Engineer: What is the target, and where does the binder sit?

Analyst: It is an archaeal universal stress protein. A 68-residue minibinder lays its first helix against a largely hydrophobic patch and its first strand alongside a target strand. All structures and binding changes here are predictions, not measurements.

Engineer: The target sequence is: MGKDVIEKVLVALDGSVGSIKALYMGVKLAKSLGSELKYVYIAPMNDIYQYDLVGEAQFEETLKSFKEEGRNLRELLSERGKRALEIANTSIKESGVVAEEIVRIGNNSEEIVKAAREIGTDIIIIGVNLPNPAFKNSTAQEVVESSPCSVLVVAPTWSTFISK

The starting binder, our first lead, is: PSEEARKRAARLKRMAQQAAPVARELKIGEAVLYFGFTDPGTPQIFFIGGLSAKVHYVDTGEEEDVEV

Computed backbone of the complex, before any changes:
Amino acid sequence: MGKDVIEKVLVALDGSVGSIKALYMGVKLAKSLGSELKYVYIAPMNDIYQYDLVGEAQFEETLKSFKEEGRNLRELLSERGKRALEIANTSIKESGVVAEEIVRIGNNSEEIVKAAREIGTDIIIIGVNLPNPAFKNSTAQEVVESSPCSVLVVAPTWSTFISK
Amino acid sequence: PSEEARKRAARLKRMAQQAAPVARELKIGEAVLYFGFTDPGTPQIFFIGGLSAKVHYVDTGEEEDVEV
């Protein structure tokens, strides 16, 4: 692996405006450097429709079954999660960059770090969420503290962002 | 810091220098950009204040400002 060159970029998405800004940064960086781009959406367990109905233990069996069958976890996402990925897909298509979508369910920082380790990511790009764009006690801080690689934290401006 | 830590810091500084112009052009996070990881003995780079970055040496606690 070329540690002197950013070859593999991973963007963390949660559907917030901050995470979309992080995706824009990831796209531009990957094009500039000729890097491979991947983005991961992390859905909290309690944001999954089926989890609300069946509880954690039964849902974990469902996740295991999906992995064994090679099924896309996107099928389990709420409408919020699906809309977040749709926005990302549109941005990627408009940019002309080839990017791989990864869907994970669980704790944000833990799953982001696990994905980066599995991929061999050179840089993670993550946003700080509005309306509390403080780095302290953020998912971004947790990722920086445990990441196997460099982390680029993108803080959106305090401008007129109103969609959450 | 060890010679190996300094070499890692140099790589991280180059990554920060590649990313900073893109971040400024996009007007995202102009106040704060962070780079880093927590592997012992491995330096971290944090952007603080938009146009600057900081290398943090985890094993010694030393910090170094980086012009980007």

Consider L33K/Y34E in the binder. Does it raise, lower or preserve predicted binding?

Analyst: It lowers it. Originally, strand residue L33 rests on target L152, and Y34 on target F135 and V153. The mutant has no reliable placement. Charges probably suit this greasy surface poorly, though neither swap can be singled out.

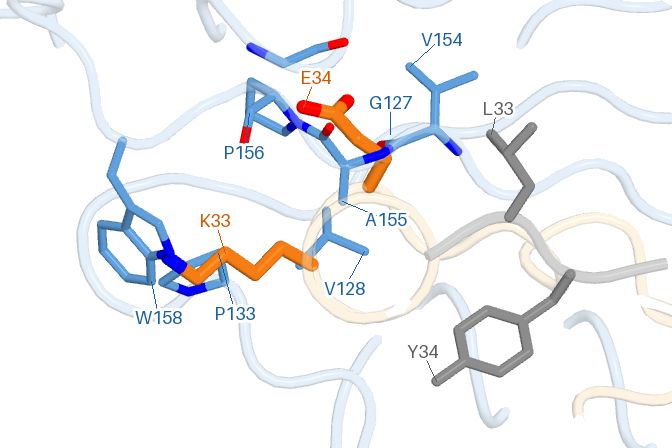
L33K/Y34E on the earlier pose near target P133, V154 and W158, with old side chains gray, new ones orange and target residues blue. In every panel, a dashed line is a polar contact in that particular model; the text goes by what most predictions agree on, which may be fewer bonds.

Engineer: Does Y34F strengthen the modelled hold on the target?

Analyst: No, it stays roughly where it was. Phenylalanine keeps target F135 and V153, adding V144 and a backbone hydrogen bond with V151. The hydroxyl seems dispensable, but the lead is unchanged.

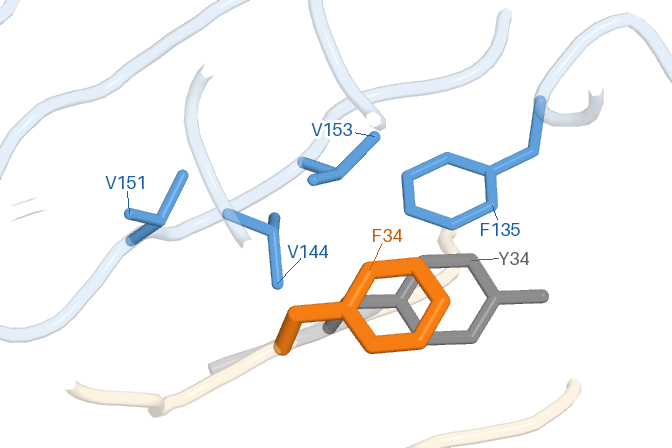
Y34F with target F135, V144, V151 and V153.

Engineer: Is I28V likely to strengthen binding?

Analyst: No, it is predicted to be neutral, and is not kept. Isoleucine reaches from a loop to target M25 and V154. The shorter valine loses both, so those contacts appear expendable here.

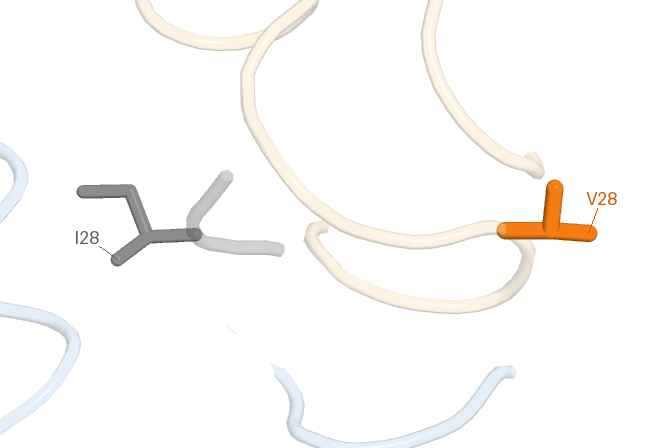
I28V, with the old binder laid onto the new pose.

Engineer: Which direction does predicted affinity move with K27Y?

Analyst: Hardly anywhere, so lysine stays. It has no lasting target contact from its loop, and tyrosine only brushes target K21, Y24 and M25, probably too lightly to matter.

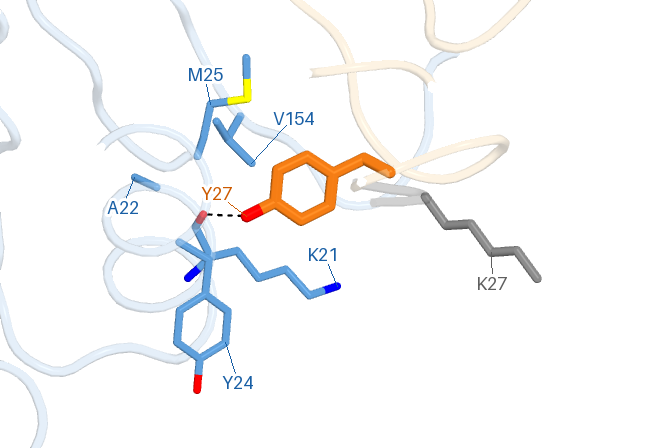
K27Y near target K21, Y24 and M25.

Engineer: Consider L26W/Y34L. What happens to computed binding?

Analyst: It is preserved, and neither swap is kept. In the helix, W26 retains target M25 and trades K28 for L152. L34 exchanges target F135 and V153 for V144 and a backbone bond with V151. One set of nonpolar contacts seems to replace another.

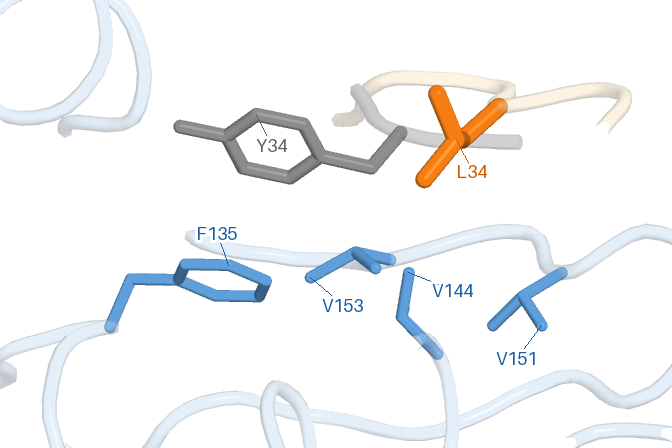
Y34L with target F135, V144, V151 and V153.

Engineer: Does A19K/Y34F strengthen the predicted grip?

Analyst: No, it gets weaker, and the mutant has no dependable pose. Y34F alone is neutral, which points to A19K. Helix residue A19 just grazes target M25 and L29, where lysine would presumably bury an unpaired charge.

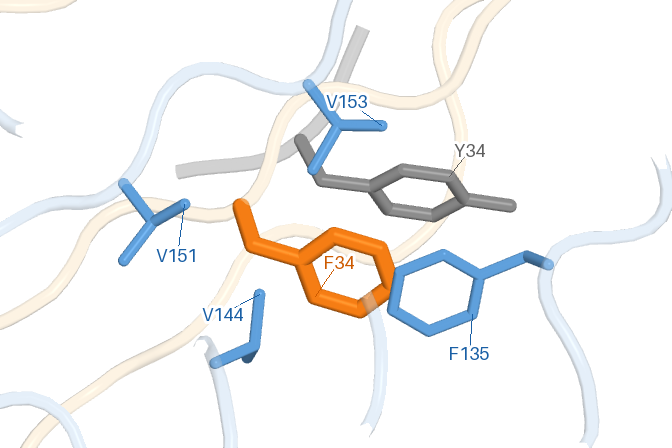
Y34F on the earlier pose, near target F135, V144 and V153.

Engineer: Is L12M likely to help?

Analyst: No, the prediction is neutral, so leucine stays. It skims target S150 from the helix, and methionine makes no persistent contact, suggesting a peripheral position.

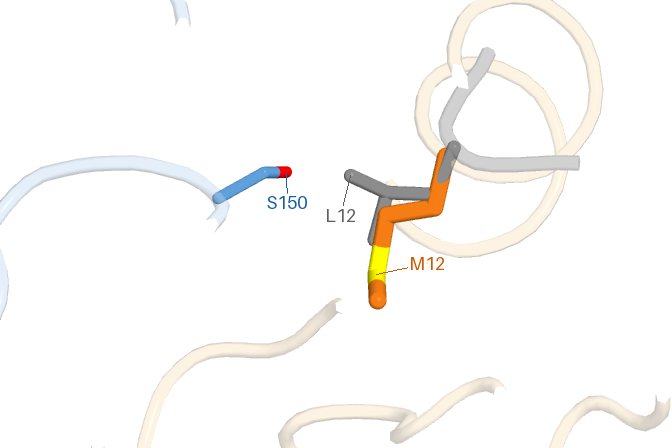
L12M beside target S150.

Engineer: Which way does expected affinity move with L12K/L26R?

Analyst: Downward, with no trustworthy placement. L12 is marginal, while L26 lies against target M25 and K28. Arginine there could disrupt packing and repel that lysine, but the two swaps cannot be separated.

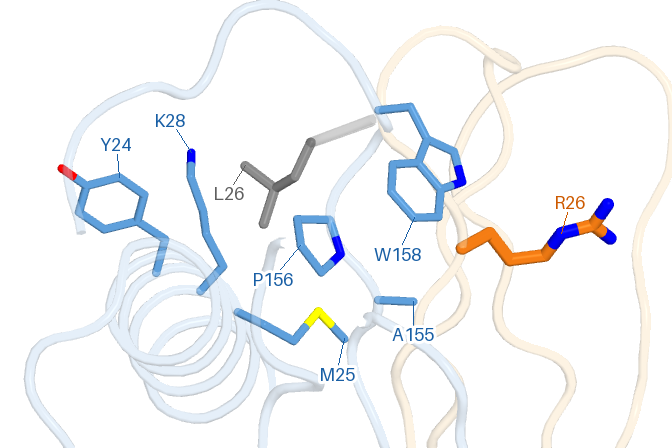
L26R on the earlier pose, near target Y24, M25 and K28.

Engineer: Consider A19L. Does predicted binding rise, fall or hold?

Analyst: It rises, making this the current lead. Where alanine hardly reaches target M25 and L29, leucine nestles among those two and I6, I123 and L152. Filling this hydrophobic pocket apparently outweighs losing binder R14's salt bridge to target D4.

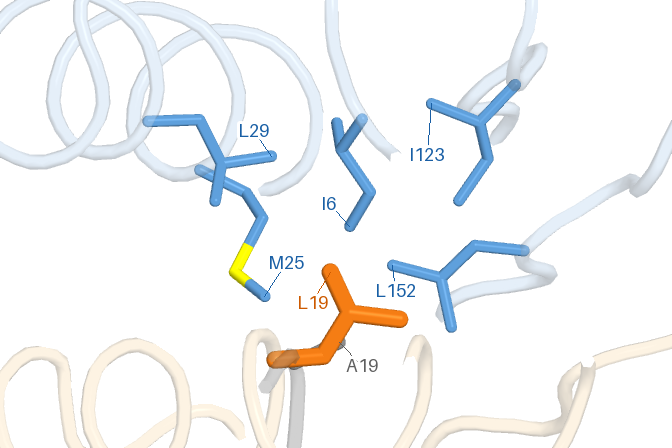
A19L among target I6, M25, L29, I123 and L152.

Engineer: Does A31T strengthen modelled binding?

Analyst: No, it weakens it. Strand residue A31 sits lightly against target L152, V153 and V154. Threonine also brushes A155, P156 and W158 without packing firmly, and binder Q18 loses target L33. A larger, polar group may fit poorly here.

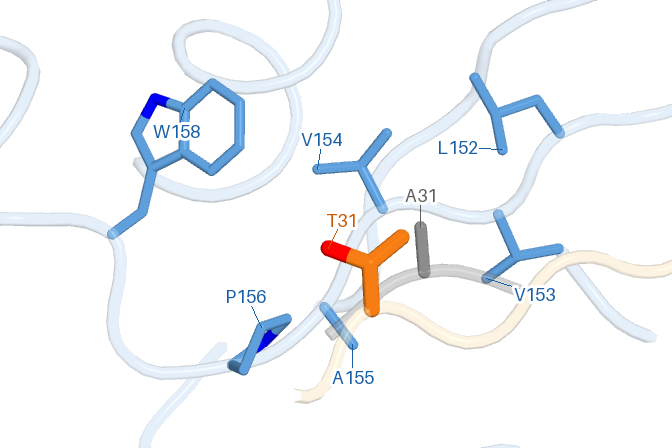
A31T beside target L152, V153, V154 and W158.

Engineer: Is G36P likely to strengthen binding?

Analyst: Yes, a gain is predicted, and it joins the current lead. The loop glycine only skims target V144, S147 and C149, whereas proline settles against C149 and S150. Its ring adds nonpolar surface and may stiffen the loop.

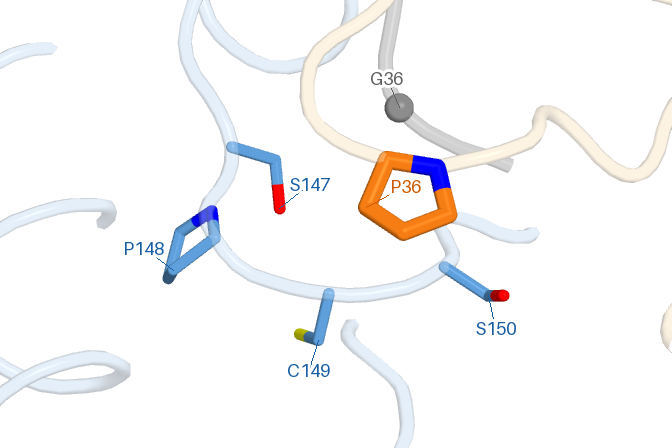
G36P with target S147, P148, C149 and S150.

Engineer: Where does computed affinity go with A31E?

Analyst: Sharply downward. In the current lead, alanine packs against target L152 and V154. Glutamate instead meets W158 and forms a backbone bond with A155, as the binder shifts and its L19 loses target M25. The original spot probably cannot accommodate a long, charged side chain.

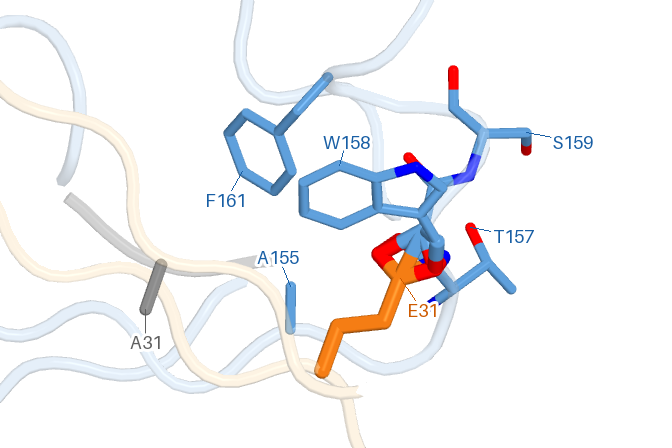
A31E near target A155, W158 and F161, with the old binder laid onto the new pose.

Engineer: Consider A23L/F37A. What is the predicted effect on binding?

Analyst: It raises it, and both swaps enter the current lead. Helix position 23 contacts target M25 before and after. In the loop, F37 by now only grazes target S146 and S147, while alanine lies against E145 and S146 and forms a backbone bond with S147. Either more helix packing or less loop bulk could be responsible.

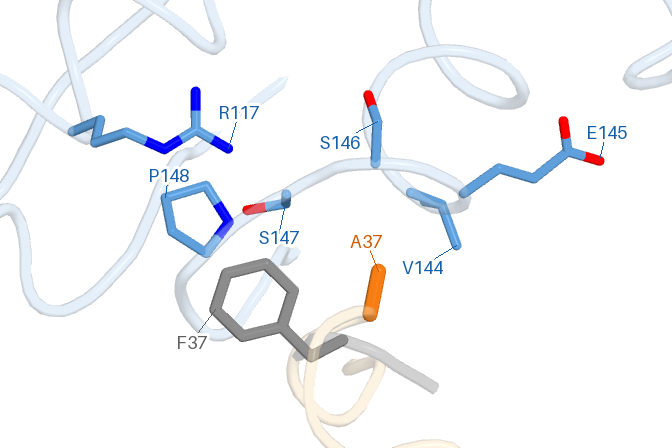
F37A near target E145, S146 and S147.

Engineer: Does G29E tighten the modelled hold?

Analyst: No, it stays about level, so glycine remains. This loop residue brushes target A155, and glutamate adds only glancing contact with P156 and T157, probably staying largely in water.

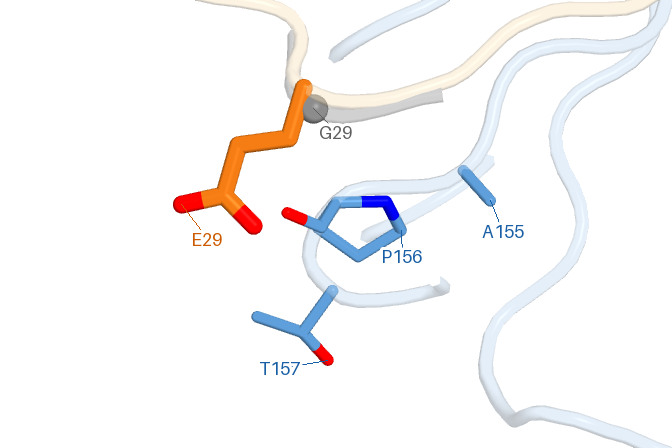
G29E near target A155, P156 and T157.

Engineer: Is I28E likely to improve binding?

Analyst: No, it is predicted to weaken it. Isoleucine's contact with target V154 disappears, and binder L19 and L23 both lose target M25. Valine also gives up V154 at no apparent cost, so the charge is the likelier problem.

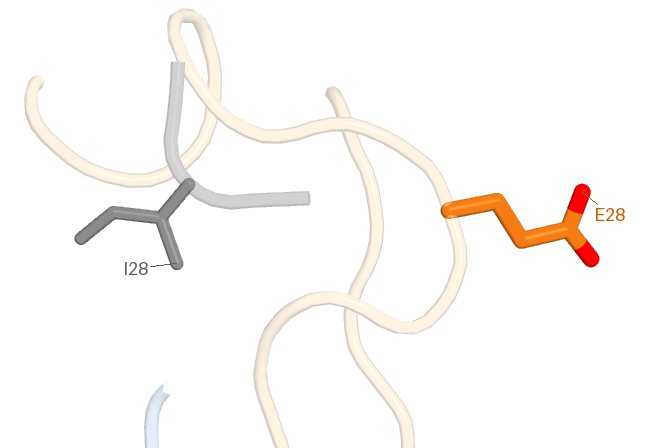
I28E, with the old binder laid onto the new pose.

Engineer: Which direction does predicted affinity take with A31S?

Analyst: Steeply downward. Packing on target V154 gives way to a backbone bond with A155, the binder shifts, and its L19 loses target M25 and I123. Serine is small, so bulk alone cannot explain this position. All three replacements suggest that polarity is unwelcome.

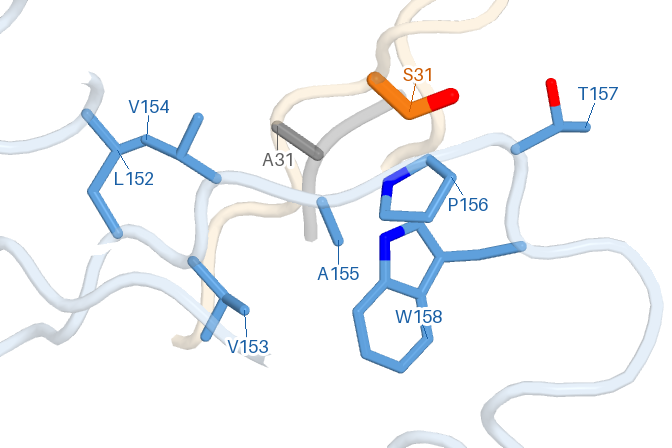
A31S near target L152, V154 and A155.

Engineer: Consider E3P/Y57F. How does computed binding respond?

Analyst: It falls a long way. Neither position, in the first helix and third strand respectively, has a stable target contact before or after. The contacts do not explain the drop, though an effect on the binder's own fold is possible.

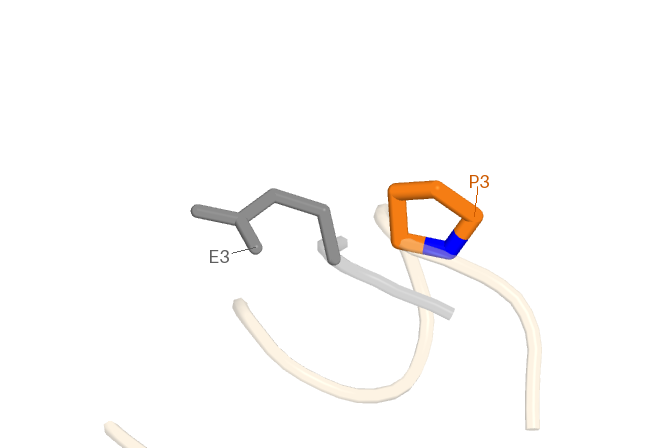
E3P, with no target residue close enough to draw.

Engineer: Does E30R/A37S strengthen predicted binding?

Analyst: Yes, and this becomes the current lead. Strand position 30 keeps its backbone bond with target A155 but trades W158 and S159 for P133, which binder V32 now touches too. S37 gives up alanine's contacts with target E145, S146 and S147. The new packing may help, but neither swap is tested alone.

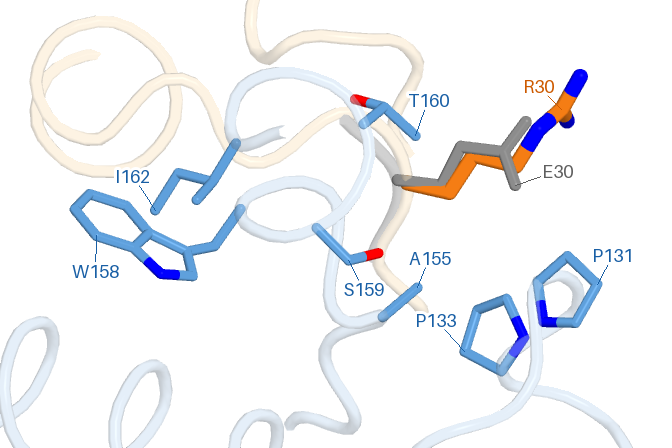
E30R near target P133, A155 and W158.

Engineer: Is L19F likely to strengthen binding?

Analyst: No, weakening is predicted, so leucine stays. Phenylalanine touches the same target residues, I6, M25, L29, I123 and L152, while binder P36 loses target P148. The contacts explain little, but a rigid ring may fit the pocket less well.

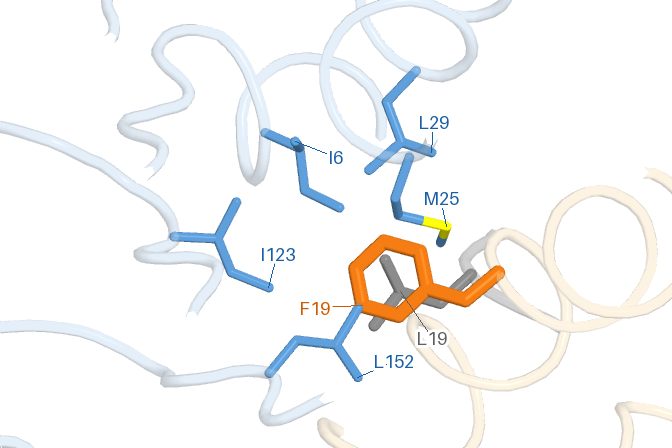
L19F among target I6, M25, L29, I123 and L152.

Engineer: Which design comes out best overall?

Analyst: The one carrying A19L/A23L/E30R/G36P/F37S. It has a confidently modelled interface and is predicted to bind far better than the start: PSEEARKRAARLKRMAQQLAPVLRELKIGRAVLYFPSTDPGTPQIFFIGGLSAKVHYVDTGEEEDVEV

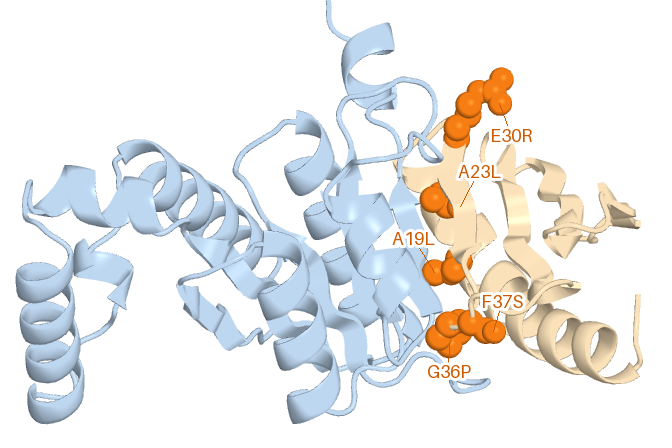
The final complex, target pale blue and binder pale orange, with side chains that differ from the start as orange spheres.

Engineer: So what does this target want from a binder?

Analyst: The predictions favor a nonpolar helix face centered on leucine at 19, in the pocket of target I6, M25, L29, I123 and L152. Binder M15, V22, L23 and L26 extend that face, and binder E25 forms a salt bridge with target K28 at its edge.

They also favor backbone pairing of binder positions 30, 32 and 34 with target A155, V153 and V151. That strand does best with alanine at 31 and hydrophobic side chains at 33 and 34, followed by proline at 36 against target P148 and C149. Arginine at 30 and a small residue at 37 are favored only as parts of double swaps.

The predictions argue against lysine or phenylalanine at 19, polar residues at 31 and glutamate at 28. They also disfavor the paired charges tried at 33 and 34 or at 12 and 26, and E3P/Y57F, even though those two positions make no steady contact with the target.